# Side-chain replacements in a minibinder against a clostridial flavodoxin domain

The target was a flavodoxin domain-containing protein from Clostridia, possibly a single domain of it, with the sequence: MKTIIIYESEHHKNTKKLVDAIKRKYDIETVKVAEACSIDLGNYDVIGLASGIAFGKFYQNLEQFAQKHLPHSKKVFFLYTCGRDSGKYTASISKTASSRQCEILGSYGCPGFDTYGPFKLVGGISKGHPTQDEIDGAVRFYETHILH

The starting design was a 66-residue minibinder: QSFENLEEKSLSELIDAFYGLSRKYGVEGSDTFEVTKEIVEKRKDKDPELAMAVIREQLRTLKAFQ

A model of the two together, with the target as the first chain:
């Protein structure tokens, strides 16, 4: 089974921390979305899409990447970090995956220290996140939903 | 409501633009909107200049996100 995670992470590396924790334990490939256009995603059995959240969605560059490059009939999963965990943030990216008959294996999200847009003017939100337990939660999510 | 002339708007005008443009672009209730709303409500009376700066940056961010 070949897994790739395509990710976008902001200055504080919140999403990258989740992705890296999985990569340290399991033999997976990880790539920033800006560098992913040259990758043939058809060569992978499982595709992870990982991003921070802005205005209730994954970042625009990851959303656009999926709309242009996500292949049909793949197994996919989502990882995200958000300023405050107040709801589901995968509706838009899930719609893209479903429109290509992808099997959505699940999603995992947690808070992360967030200085996006106006939050920088007040020193950020969710300081101290992701915690180690939240990072470990991403690894457990991968084990139970992707590896089972 | 418009993303233009944000530096010229009063606090009340910026608050009106914040709610109006957030509704227009369907982002009311999003995490980014709700946290910004809380910051503005807590700060607007004792630090109106910060509340205005927060709203301006939110609206610039919303515009770029479109």
């Amino acid at each position: 089974m070949k897994t790739i995670i395509i990710y976008e992470s902001e200055h504080h590396k919140n999403t990258k921390k989740l992705v890296d924790a999985i990569k340290r334990k399991y033999d997976i490939e990880t790539v920033k979305v800006a560098e992913a256009c040259s990758i043939d995603l058809g060569n992978y059995d499982v595709i992870g899409l990982a991003s921070g959240i802005a205005f209730g969605k994954f970042y625009q560059n990851l959303e656009q990447f999926a709309q242009k490059h996500l292949p049909h009939s793949k197994k996919v999963f989502f990882l995200y970090t958000c300023g405050r965990d107040s709801g589901k943030y995968t509706a838009s990216i899930s719609k893209t995956a479903s429109s290509r008959q992808c099997e959505i294996l699940g999603s995992y999200g947690c808070p992360g220290f967030d200085t996006y847009g106006p939050f920088k003017l007040v020193g950020g939100i969710s300081k101290g996140h992701p915690t180690q337990d939240e990072i470990d939660g991403a690894v457990r999510f991968y084990e139970t939903h992707i590896l089972h | 409501q418009s993303f233009e002339n944000l530096e010229e708007k009063s606090l009340s005008e910026l608050i009106d633009a914040f709610y109006g443009l957030s509704r227009k672009y369907g982002v009311e209730g999003s995490d980014t909107f709700e946290v910004t709303k809380e910051i503005v409500e807590k700060r607007k009376d004792k630090d109106p200049e910060l509340a205005m700066a927060v709203i301006r940056e939110q609206l610039r961010t919303l515009k770029a996100f479109q």

The site centered on target Phe55, in a loop, and a largely hydrophobic stretch from Tyr116 to Ile125. Binder Val27 and Ser30 in a loop, Thr32 in helix 2, and Gln58, Thr61, Leu62 and Phe65 in helix 3 surrounded that phenylalanine. Binder Glu38 and Glu57 formed salt bridges with target Arg84 and Lys120, respectively. All complexes described here were modeled, and all binding outcomes were predicted from them, not measured.

Each mutant was built from and compared with the incumbent, the best design up to that point. Replacements were carried forward only where stated.

## Asp31Ile/Glu38Asp

This pair of helix 2 replacements reduced predicted binding. Binder position 31 traded target Tyr89 for Gly83, Arg84 and Phe119, while the shorter Asp38 lost the salt bridge to target Arg84. Binder Thr32 also let go of target Phe55. Either replacement could have been responsible.

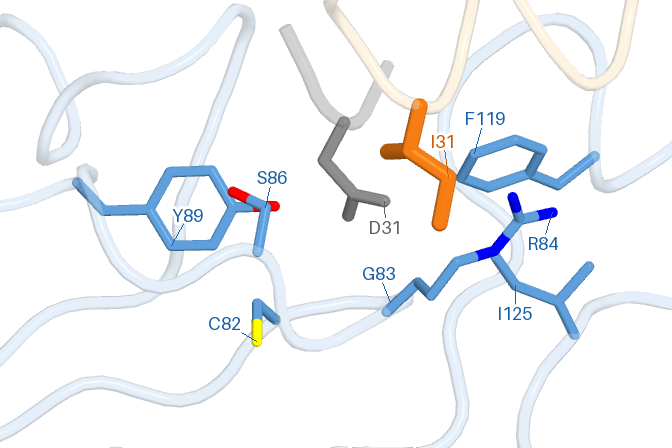
Asp31Ile, with the old side chain in gray, the new one in orange, and target residues including Arg84, Tyr89 and Phe119 in blue. In every panel, a dashed line is a polar contact in that particular model; only those that persist from model to model count as bonds in the text.

## Phe65Asn

Predicted binding improved with Phe65Asn, and this mutant became the incumbent. Near the end of helix 3, the phenylalanine had rested against target Ala54, Phe55 and Lys57. Asparagine kept the Phe55 contact and added a hydrogen bond to target Tyr116, suggesting that a compact polar group suited this edge of the site.

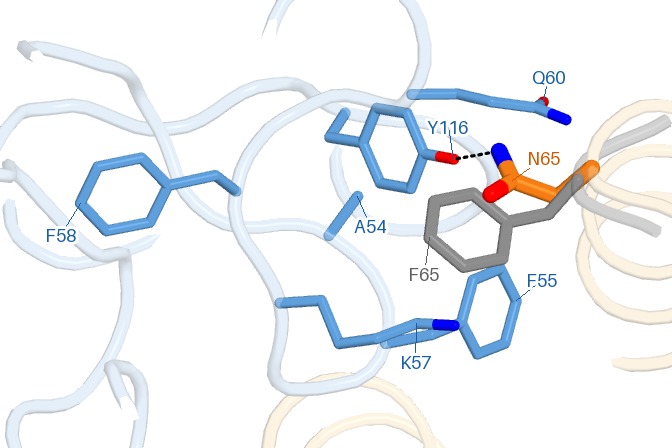
Phe65Asn beside target Ala54, Phe55, Lys57 and Tyr116.

## Glu38Trp

Glu38Trp, in helix 2, greatly reduced predicted binding. The glutamate had paired with target Arg84, a salt bridge that a bulky, neutral indole cannot make. The mutant could not be placed reliably on the target, so its new contacts remained unknown.

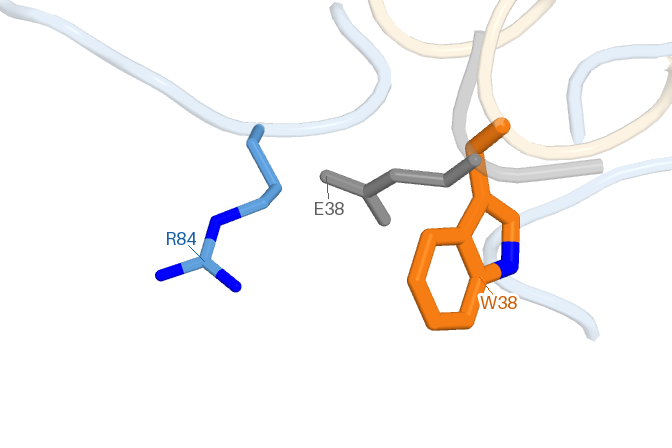
Glu38Trp with target Arg84.

## Thr61Ile

A large reduction in predicted binding followed Thr61Ile in helix 3. Both side chains touched target Phe55, Tyr116 and Gly117, so the contacts offered no explanation. Exchanging a hydroxyl for an ethyl group may have crowded the site or removed useful polarity.

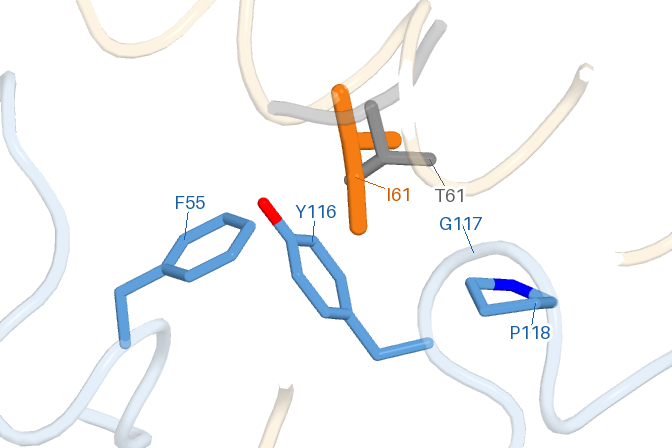
Thr61Ile among target Phe55, Tyr116, Gly117 and Pro118.

## Leu62Asn/Asn65Gln

Together, these helix 3 replacements sharply reduced predicted binding. The polar Asn62 gave up leucine's contact with target Phe55, while Gln65 still touched that ring but lacked the hydrogen bond to target Tyr116. Binder Thr32 and Val35 also separated from target Phe55 and Arg84, respectively, although binder Ile39 reached target Phe119. Poorer enclosure of Phe55 was a plausible cause.

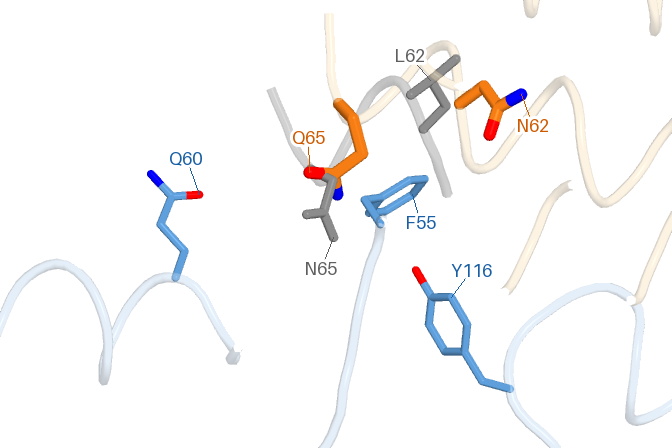
Leu62Asn/Asn65Gln near target Phe55, Gln60 and Tyr116.

## Val40Ile

Predicted binding was essentially unchanged by Val40Ile. Neither side chain at this helix 2 position made lasting contact with the target. The hydrogen bond between binder Asn65 and target Tyr116 disappeared, which implied that it had contributed little.

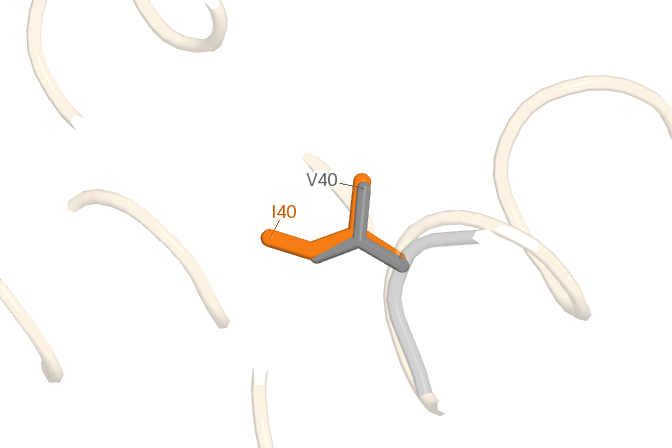
Val40Ile, with no target residue near enough to draw.

## Val54Ala

Val54Ala, in helix 3, left predicted binding about the same. Valine had leaned on target Leu121, whereas alanine only grazed it and Pro118. Binder Asp31 and Thr32 lost their hydrogen bonds to the target backbone, but new helix 2 contacts with target Pro118, Phe119 and Val122 may have compensated.

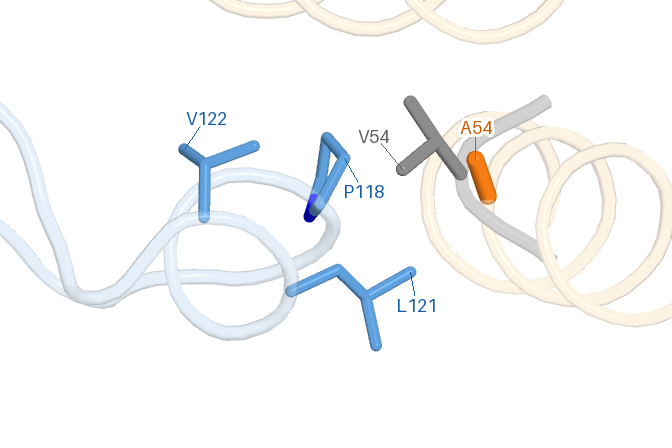
Val54Ala facing target Pro118, Leu121 and Val122.

## Leu62Val

With Leu62Val in helix 3, predicted binding was reduced. Valine still met target Phe55, but binder Asp31 and Thr32 lost their hydrogen bonds to the backbone of target Gly56 and Phe55 while gaining contacts elsewhere. A similar rearrangement had been tolerated in Val54Ala, so the shorter, β-branched side chain may simply have fitted the ring less well.

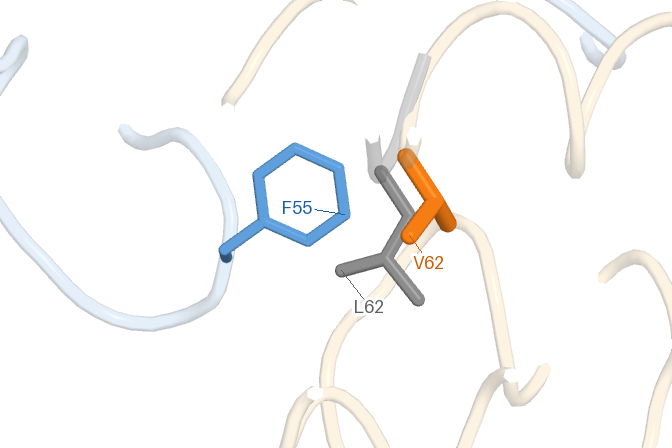
Leu62Val against target Phe55.

## Asp16Gln/Gln58Phe

This mutant greatly improved predicted binding and became the incumbent, retaining Asn65. Binder position 16, in helix 1, had no persistent target contact before or after. In helix 3, Phe58 touched target Phe55 and Pro118, as glutamine had. An aromatic ring plausibly complemented those nonpolar rings better than an amide, although a contribution from removing the charge at position 16 could not be excluded.

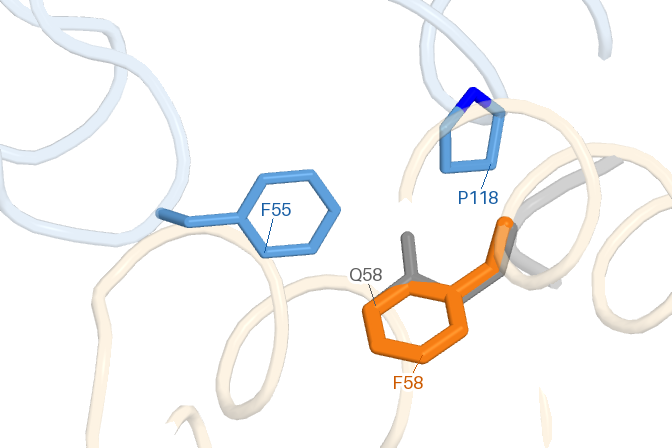
Gln58Phe with target Phe55 and Pro118.

## Val27Ile/Ser30Leu

Predicted binding was strongly reduced by these two replacements in the binder's loop. Both positions remained against target Phe55, leaving the loss unexplained by contacts. The loop may have had too little room for one or both of the larger side chains.

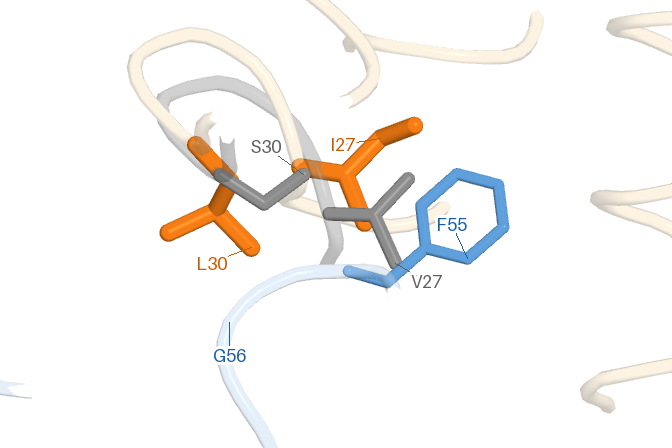
Val27Ile/Ser30Leu beside target Phe55 and Gly56.

## Glu38Gln/Arg43Asn

Exchanging these two charged helix 2 residues for amides reduced predicted binding. Gln38 only brushed target Arg84, where glutamate had formed a salt bridge, and Asn43 lost arginine's marginal contact with target Val122. The missing charge pair seemed the likelier cause, though the replacements were not tested separately.

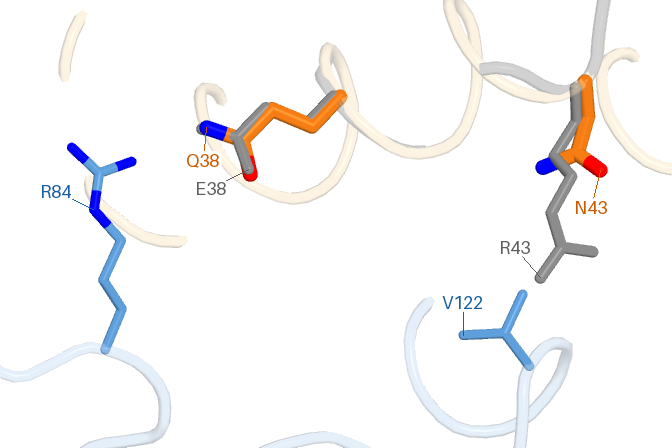
Glu38Gln/Arg43Asn with target Arg84 and Val122.

## Glu57Asp/Leu62Met

This helix 3 combination brought a large reduction in predicted binding. Asp57 kept the salt bridge to target Lys120 but no longer packed against that residue. Met62 contacted target Phe55, as leucine had. This mutant alone could not apportion the loss between two seemingly conservative replacements.

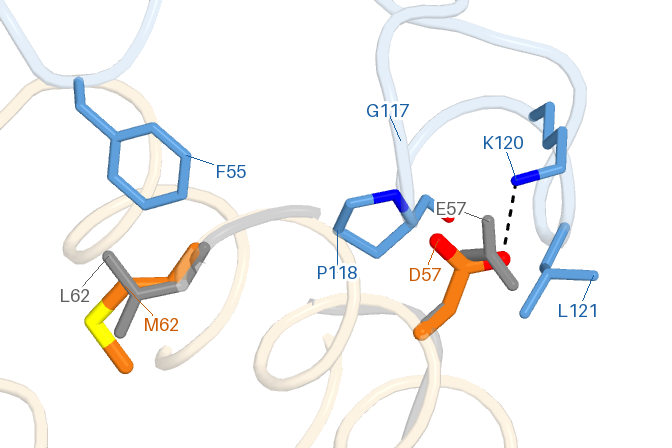
Glu57Asp/Leu62Met near target Phe55, Pro118, Lys120 and Leu121.

## Glu34Asp/Val35Asp

Predicted binding was reduced when both helix 2 positions became aspartate. Asp34 lost a faint contact with target Arg84. Asp35 formed a salt bridge with that arginine and, like valine, lay against target Phe119 and Ile125. The cost of placing a carboxylate beside these hydrophobic residues may have outweighed the new charge pair.

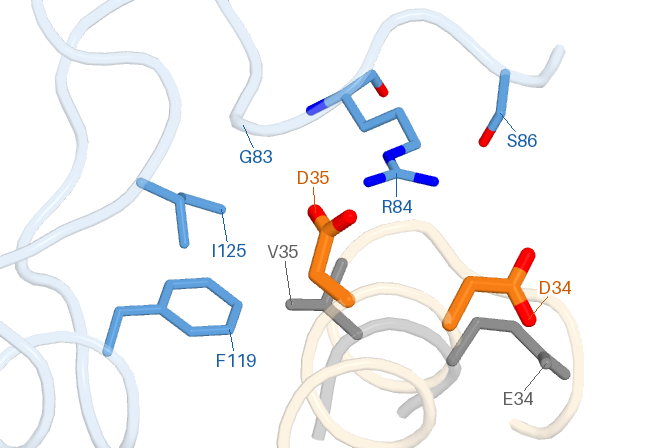
Glu34Asp/Val35Asp beside target Arg84, Phe119 and Ile125.

## Glu57Asp

On its own, Glu57Asp greatly reduced predicted binding. Glutamate had extended from helix 3 across target Gly117, Pro118, Lys120 and Leu121. Aspartate preserved the salt bridge but lost the packing against Gly117 and Lys120, suggesting that the extra methylene mattered even with the charge intact. This replacement was enough to account for the earlier Glu57Asp/Leu62Met result.

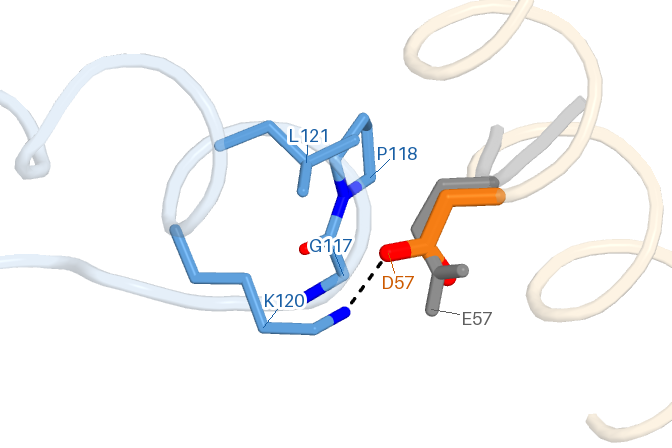
Glu57Asp with target Gly117, Pro118, Lys120 and Leu121.

## Phe18Met/Asn65Ser

These replacements made no appreciable difference to predicted binding. Neither residue at binder position 18, in helix 1, engaged the target. In helix 3, Ser65 touched target Phe55 as Asn65 did in the incumbent, consistent with either small polar residue serving there.

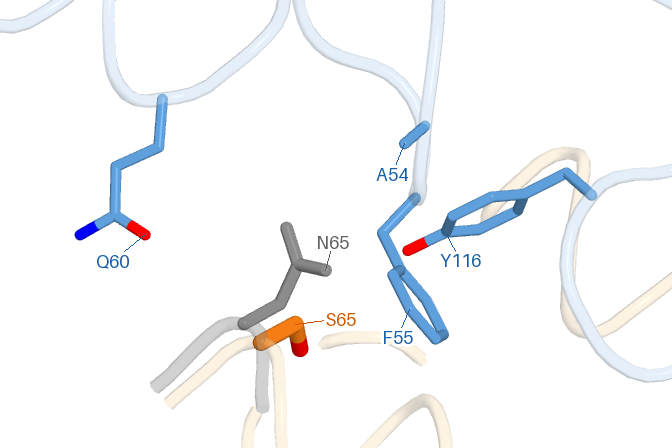
Asn65Ser near target Ala54, Phe55, Gln60 and Tyr116.

## Phe58Tyr

Predicted binding held roughly steady with Phe58Tyr. Tyrosine reproduced phenylalanine's contacts from helix 3 to target Phe55 and Pro118. The shared ring appeared to be the useful feature, with the hydroxyl neither helping nor interfering.

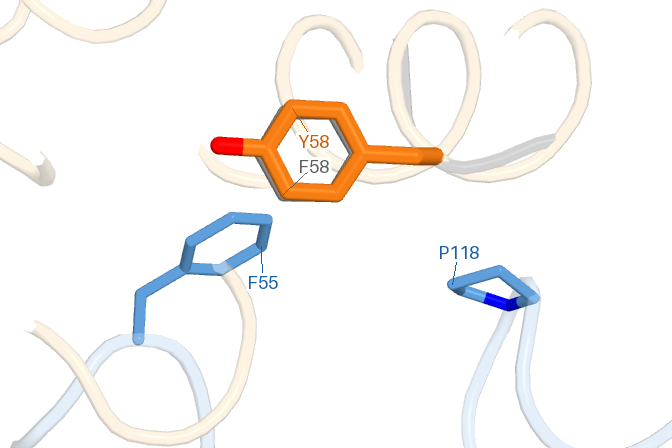
Phe58Tyr against target Phe55 and Pro118.

## Val40Thr

Val40Thr reduced predicted binding. Neither residue made regular contact with the target, so the interface gave no reason. Since isoleucine had been tolerated, this helix 2 position may have needed a nonpolar side chain to support the binder's own fold.

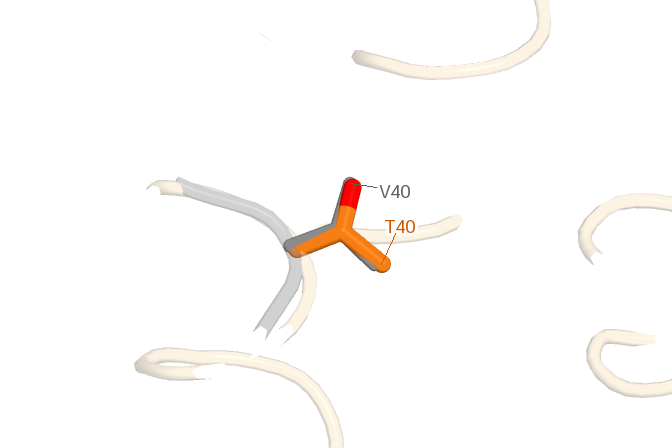
Val40Thr, with no target residue within drawing range.

## Val35Met/Arg43Trp

This helix 2 mutant showed reduced predicted binding. Met35 added target Gly83 to valine's contacts, and Trp43, like arginine, only skimmed target Val122. Binder Ile39 gained target Phe119, but binder Thr32 lost both that residue and Tyr116. The added bulk may have shifted the helix, though neither replacement was examined alone.

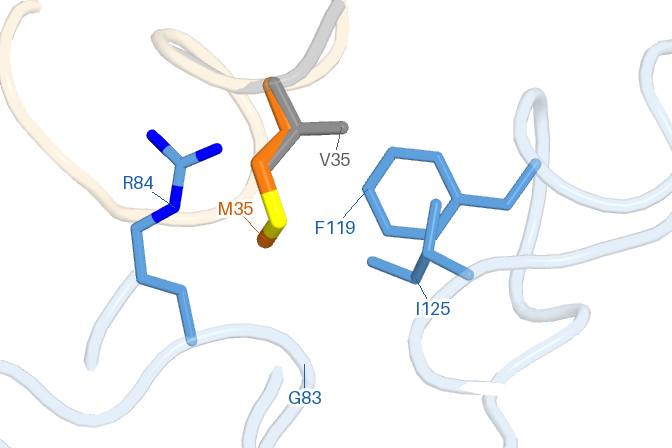
Val35Met among target Gly83, Arg84, Phe119 and Ile125.

## Asp16Gln/Gln58Phe/Phe65Asn and the preferences of the site

The best design carried these three replacements, and its predicted binding was greatly improved over the start, with a confidently modeled interface.

Its sequence was: QSFENLEEKSLSELIQAFYGLSRKYGVEGSDTFEVTKEIVEKRKDKDPELAMAVIREFLRTLKANQ

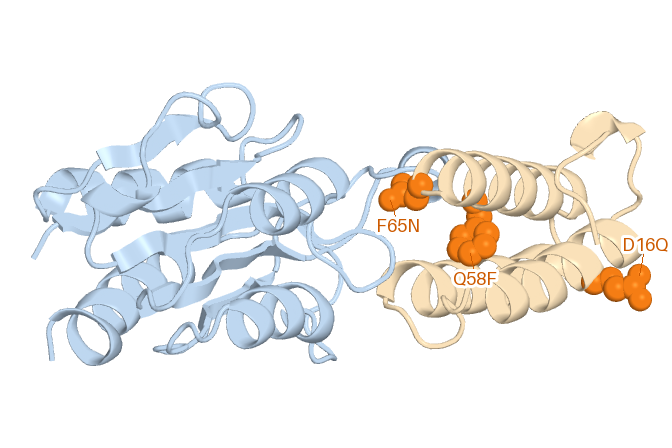
The whole final complex, with the target in pale blue, the binder in pale orange and the side chains of Asp16Gln/Gln58Phe/Phe65Asn as orange spheres.

The predictions favored a close fit around target Phe55. On the binder, this meant phenylalanine or tyrosine at 58, also covering target Pro118, although that gain was seen only alongside Gln16. It also meant threonine at 61, leucine at 62 and a small polar residue at 65. On the flanks, they favored glutamate at binder positions 57 and 38, long enough to lie along target Lys120 and to reach target Arg84. Binder Asp31 and Thr32 hydrogen-bonded to the target backbone, Val35 supplied compact nonpolar contact with target Phe119 and Ile125, and binder position 54 accepted valine or alanine.

Single replacements argued against shortening binder Glu57 or Leu62, and against isoleucine at 61, tryptophan at 38 or threonine at 40. Paired replacements argued, less directly, against enlarging positions 27 and 30, adding charge or bulk at 35, and shortening or neutralizing Glu38. Overall, the predictions favored side chains matched in length and shape to their part of the site over a general increase in hydrophobic bulk.